A binder for Nickel-responsive regulator 1 has to cover a surface where hydrophobic side chains lie among charged and polar ones, spread over helices, strands and loops. It must bury the former without leaving the latter cut off from both water and a partner. The candidate here is a 64-residue minibinder with two helices. All structures are computed, and every verdict on binding is a prediction drawn from a modeled interface, with no measurement behind it.

Target sequence: MPILSFSVPEQMVEAMDEIQKTRGFSGRSELVRASIRLMFEDTKEKNSLKGPKNAILVVTHNEDNEESVTRLKHRFEEIVRTHIHNKITRNNCVELFLLEGDGPRVAAMTEAFQKDDGMKSVKLLTI

Starting binder: SSSEERKRILRIIEALLVVELEIVELYIEDAEEDGDEERVQALQEEAEILEIRIASVEEQLKNQ

Folding the sequences together gives this model.
């Protein structure tokens, strides 16, 4: 069994410890394995998106990342039917996108937001 | 069909609950930065209720 080591920001360590306690993981290795399984399941769900779809994409981000959101929205503008932007706290915004379009394009938009380091949370809900 | 319409409505309800939960979690972060422990606790209770409601909607969707 290989032993891997990596560095993570202090804020992420605090989050890992909270998740470990809340979710009942016996250690960080178990948390990591569970997290990897969730990523595989998420990838499988995106690959099952085929044909025309209606979906809601929820994105939270720091206010400094509004330009990135604008660029990503423009890149996928043809599937965006409604966009609601709300500044929620001093530093954070919530974007709600109502999407209608080709399933692979909906998945591509979701992945583009998920890969952007400026996004705090990205959740896709098919309707 | 009315079954498909009911599923669509349930998914919209789930989406709105998820949005509300995301917003509550941002308020939790804000209260933590302020050191307002009483507000953090109240918001965490609200988040727990939202998580229960989301799970209930998900269960209804599975039983359709």

Each mutant is compared with the parent, meaning the best design up to that point. Substitutions always refer to the binder. At the outset, the model cannot place the binder on the target with confidence.

L26Q ranks lower than the parent. It puts a polar amide in place of a hydrophobic side chain in helix 1. Neither sequence docks convincingly, so there are no contacts to explain the drop.

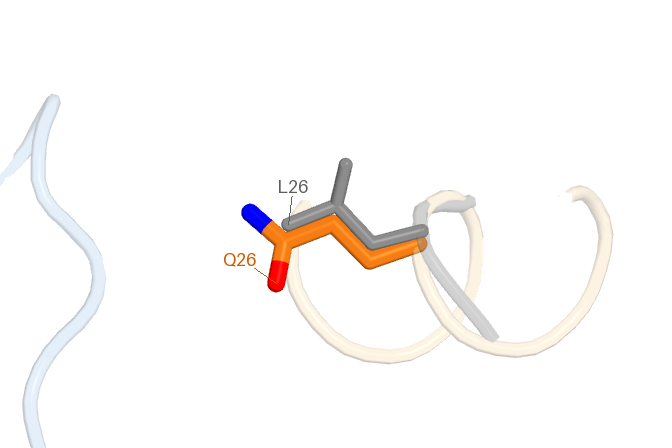
L26Q, with the old binder laid onto the new pose and no target residue near enough to draw; close-ups show the old side chain in gray, the new one in orange and target residues in blue. Only one of the repeated predictions is pictured each time, with dashes for its possible hydrogen bonds; the text follows the consensus of the predictions, so the two can differ.

With I49Y, predicted binding is unchanged. The parent offers no reliable pose for comparison, and in the mutant the tyrosine, on helix 2, makes no lasting contact with the target. The parent is retained.

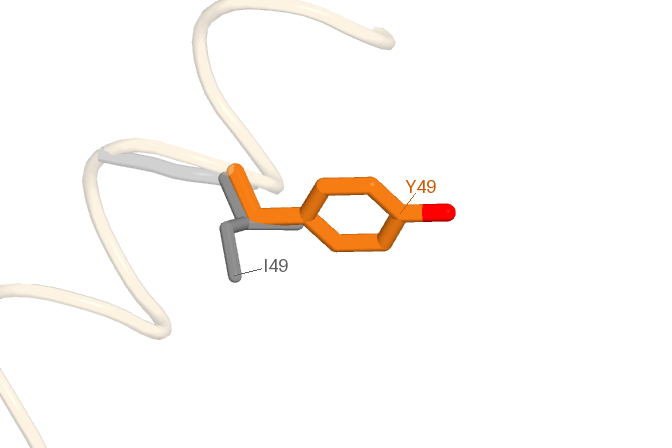
I49Y, with no target residue close enough to draw.

A15V is far more likely to bind, by the model, and becomes the parent. Where the alanine version has no dependable placement, Val15 in helix 1 nestles against the target's Ile36, Phe40, Ile56 and Leu125. The first two come from a helix and the others from strands, so one side chain touches both parts of a hydrophobic patch. Valine's two extra methyl groups probably fill space that alanine leaves empty, enough to outweigh its weaker preference for helices.

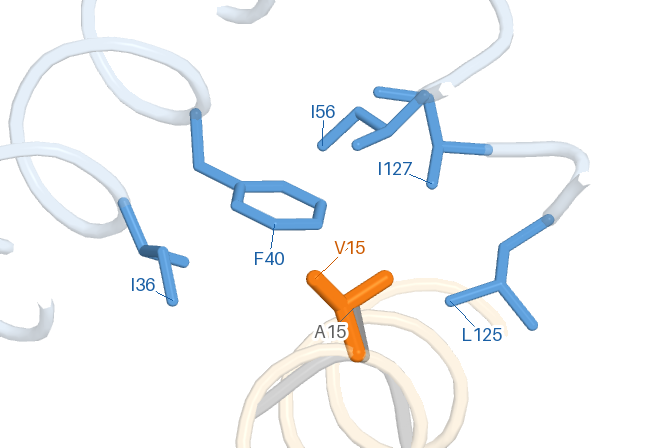
A15V, with the old binder laid onto the new pose, beside target Ile36, Phe40, Ile56, Leu125 and Ile127.

Y27R+E46R ranks far lower. In the parent, Tyr27 of helix 1 lies against target Ile88 and Thr89, while Glu46 of helix 2 touches target Thr22 and Arg23. The mutant has no trustworthy pose. Both substitutions add positive charge near a target surface that carries arginines of its own, so repulsion is a plausible cause, but the two effects cannot be separated.

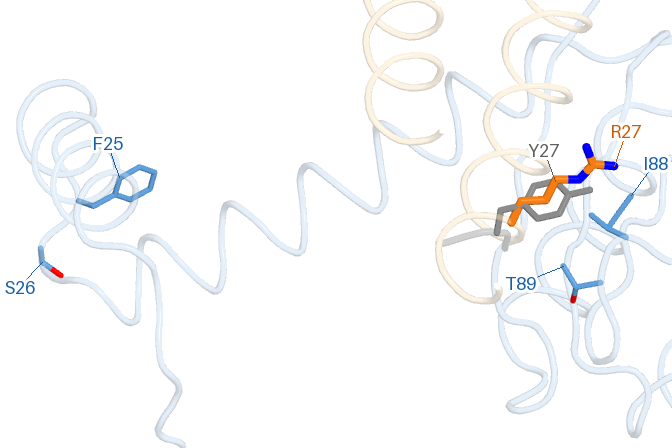
Y27R, with target Phe25, Ser26, Ile88 and Thr89.

Predicted binding is improved by D30E, which is carried forward. Asp30, in helix 1, already touches target Thr89 and forms a salt bridge with target Arg90. Glu30 keeps both interactions, packs against Arg90 and adds a hydrogen bond to its backbone. The extra methylene seems to give the carboxylate the reach to engage this loop more fully. Nearby, binder Glu29 gains a hydrogen bond to target Asn92, and binder Glu33 a salt bridge with Arg90. These gains apparently outweigh two lost contacts, from binder Leu16 to target Met16 and from binder Glu46 to target Arg23.

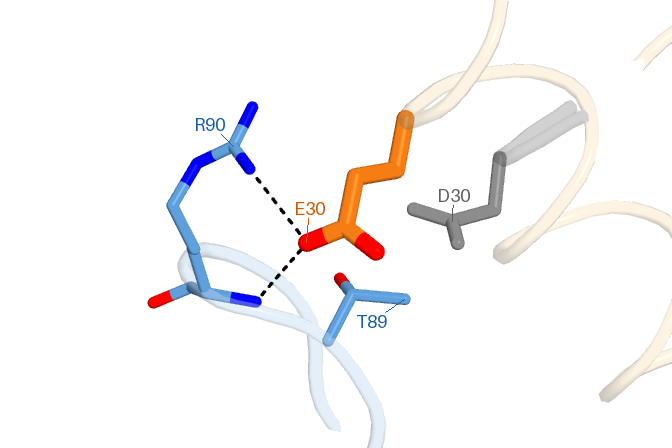
D30E, with target Thr89 and Arg90.

E20D leaves predicted binding about where it was, and the parent stays. Glu20 in helix 1 rests on target Gly24 and Phe25, whereas the shorter aspartate forms a salt bridge with target Arg33 instead. This looks like an even trade of packing for a charge pair. A new salt bridge need not be a net gain, since both partners give up some hydration to form it.

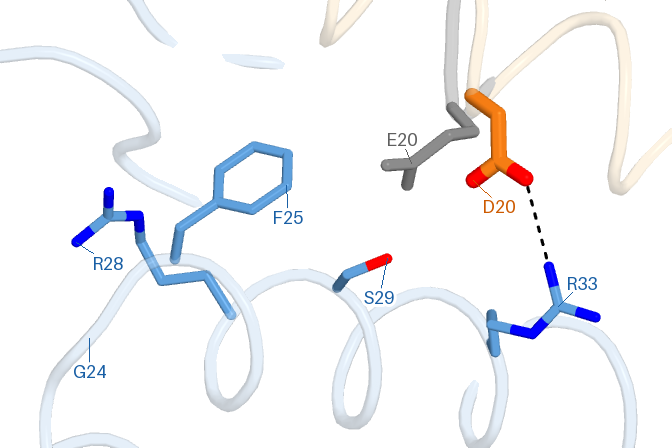
E20D, with target Gly24, Phe25, Arg28, Ser29 and Arg33.

I49Y, now made in the parent carrying Val15 and Glu30, ranks about level with it. Neither isoleucine nor tyrosine holds a contact with the target, so the larger ring appears to have nothing to act on.

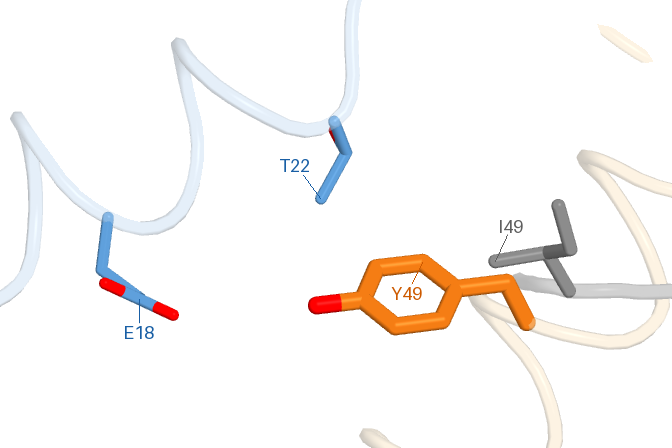
I49Y, with target Glu18 and Thr22.

L43Y is about as likely to bind as the parent, by the model. This helix 2 position stays clear of the target with either side chain. The hydrogen bond from binder Glu29 to target Asn92 disappears without evident cost, which suggests that it is not essential.

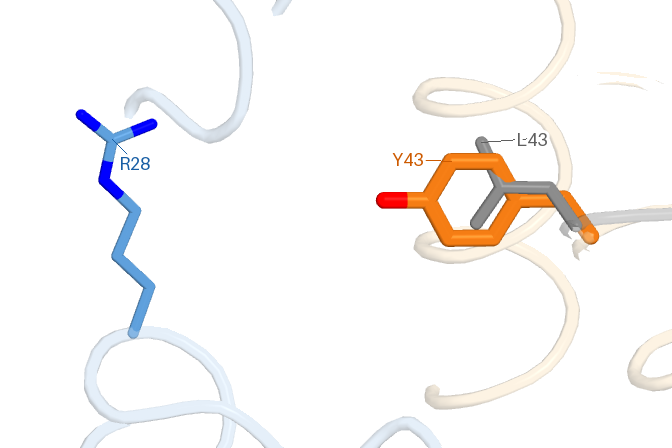
L43Y, with target Arg28.

For R53K, predicted binding is again unchanged. The substitution preserves a positive charge on helix 2, and in this comparison neither residue engages the target consistently. Arg53 remains.

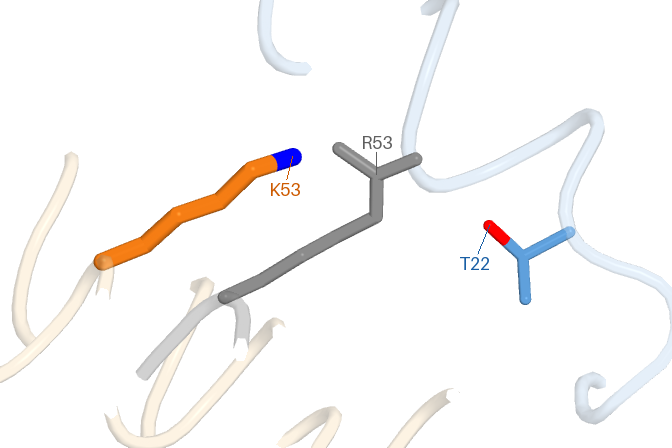
R53K, with target Thr22.

E5D+E30H is much less likely to bind, by the model. Position 5, early in helix 1, has no stable target contact before or after. His30 still lies against target Thr89 and Arg90, but the salt bridge and backbone hydrogen bond are gone, as is the salt bridge from binder Glu33 to Arg90. New contacts from binder Ile23 to target Ser29 and from binder Arg53 to target Thr22 do not compensate. Replacing a carboxylate with a mostly neutral ring is the likelier cause, although aspartate at position 5 could also weaken the helix and is not tested alone.

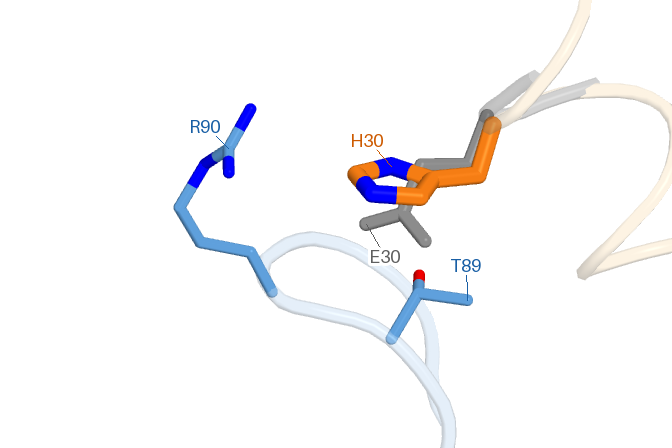
E30H, with target Thr89 and Arg90.

L16Q+Y27Q ranks about the same as the parent and is not adopted. In helix 1, Leu16 contacts target Ile19, Arg33 and Ile36, of which glutamine keeps only Ile36. Tyr27 packs against target Ile88 and Thr89 and hydrogen-bonds to the Ile88 backbone, while Gln27 only grazes target Arg28 and Thr89. Binder Val19 picks up target Val32, but the contacts do not really explain why so much loss is tolerated. The result does suggest that removing the tyrosine ring is not enough to account for the drop with Y27R+E46R.

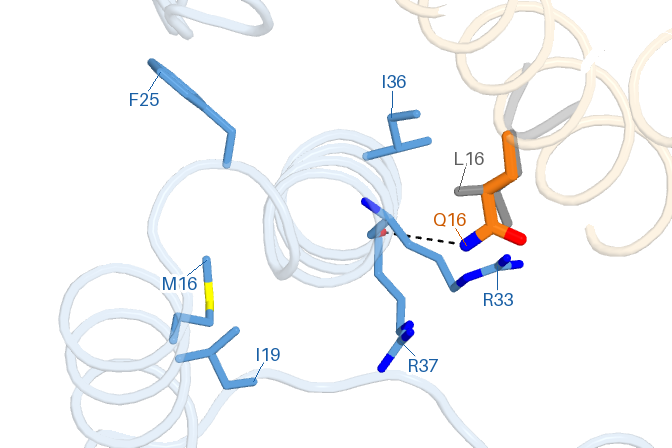
L16Q, with target Met16, Ile19, Phe25, Arg33, Ile36 and Arg37.

R11K+E14R ranks higher, and both substitutions pass into the parent. Lys11 lies against target Ile127 just as arginine does, and position 14 only brushes target Leu125 with either residue. The contacts therefore offer no explanation. The pair makes this stretch of helix 1 more positive, which might alter longer-range electrostatics or interactions within the binder, but neither substitution can be credited separately.

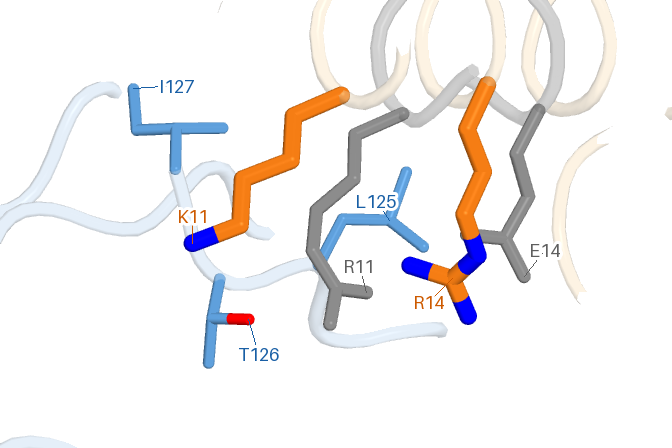
R11K+E14R, with target Leu125, Thr126 and Ile127.

I49Y in this new parent leaves predicted binding essentially unchanged. The tyrosine now just reaches target Phe25, where isoleucine has no persistent contact. Binder Ile13 gains target Glu18, while binder Ile12 loses target Met12 and binder Leu17 loses target Ile19. These shifts appear to cancel or to matter little, and Ile49 stays.

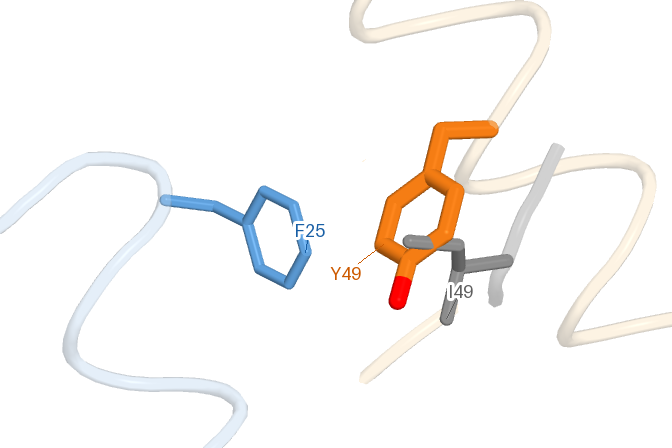
I49Y, with target Phe25.

Predicted binding is sharply reduced by I12W+L26H. Both positions are hydrophobic contacts on helix 1 of the parent: Ile12 meets target Met12 and Phe40, and Leu26 meets target Thr60, Ile88 and Asn92. The mutant can no longer be placed reliably. Tryptophan may be too bulky for the first site, and histidine too polar for the second. The latter reading agrees with L26Q, but either substitution could be responsible.

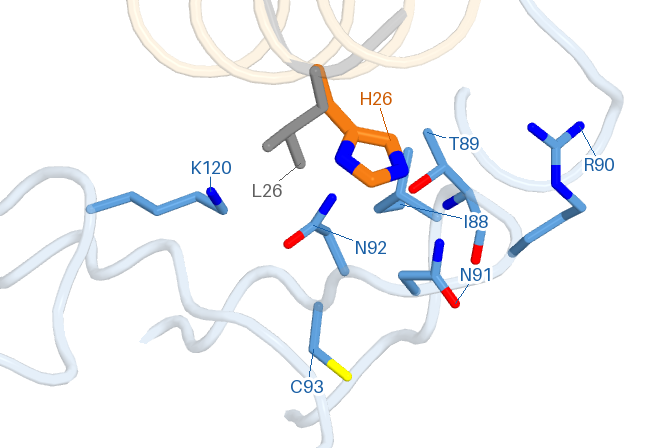
L26H, with the mutant laid onto the earlier design's pose, near target Ile88, Thr89, Arg90, Asn92 and Lys120.

E45A ranks no higher or lower to any clear degree. Neither glutamate nor alanine at this helix 2 position keeps in touch with the target, and the lost contact between binder Leu17 and target Ile19 has no apparent cost. The parent is kept.

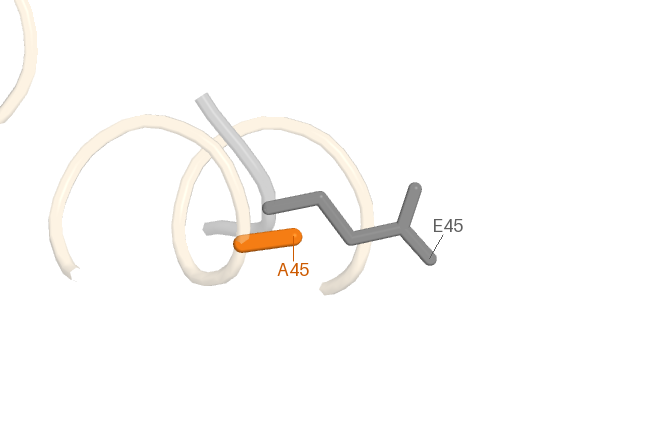
E45A, with no target residue close enough to draw.

E20L+E30W ranks far lower. In the parent, Glu20 rests on target Phe25, and Glu30 holds the Thr89 and Arg90 region through packing, a backbone hydrogen bond and a salt bridge. The mutant yields no credible pose. Tryptophan cannot supply the charge that pairs with Arg90, and it may crowd the loop. That fits the result for E5D+E30H, though removing the acid at position 20 may contribute too.

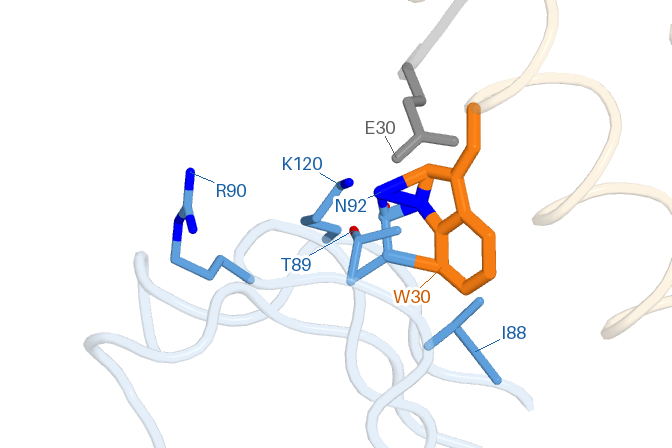
E30W, with target Ile88, Thr89, Arg90, Asn92 and Lys120.

The best design overall is R11K+E14R+A15V+D30E. It ranks far higher than the start, and its interface is predicted with confidence.

Final binder: SSSEERKRILKIIRVLLVVELEIVELYIEEAEEDGDEERVQALQEEAEILEIRIASVEEQLKNQ

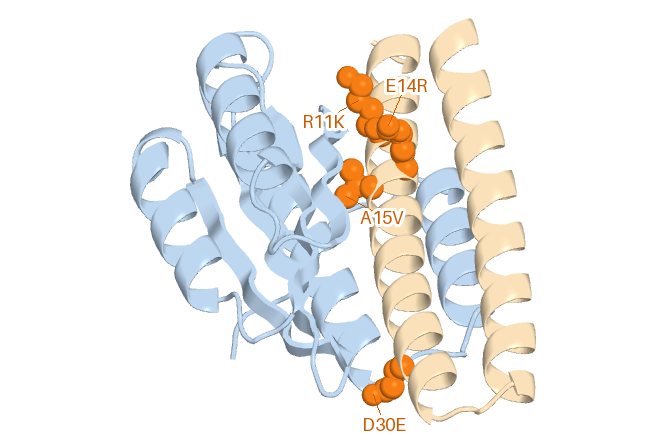
The final complex, with the target in pale blue, the binder in pale orange and the side chains that differ from the start as orange spheres.

The predictions favor a long helix that lays aliphatic side chains along the target's hydrophobic patch. The best-supported choice is valine over alanine at binder position 15, facing target Ile36, Phe40, Ile56 and Leu125. Binder Ile12, Val19, Ile23 and Leu26 extend this stripe from target Met12 through Val58 and Leu96 to Ile88, although Val19 and Ile23 are never varied. Beyond the stripe, the model favors acids facing the target's basic residues. Glutamate is preferred to aspartate at position 30, where it joins binder Glu33 and Asp34 around target Arg90, while binder Glu22 and Glu29 pair with target Lys123 and Lys120. Lys11 and Arg14 are favored as a pair, for reasons the contacts leave open.

The predictions argue against polar residues at position 26 and against giving up the acid at position 30. With less certainty, since the evidence comes only from double mutants, they also disfavor tryptophan at 12, leucine at 20 and arginines at 27 and 46. Positions 16 and 27 tolerate glutamine together. Helix 2 meets target Glu18 through Arg53 in the final model, but the substitutions at 43, 45, 49 and 53 make little difference. The predicted interface rests mainly on helix 1, with close hydrophobic packing around Val15 and negative charge facing target Arg90.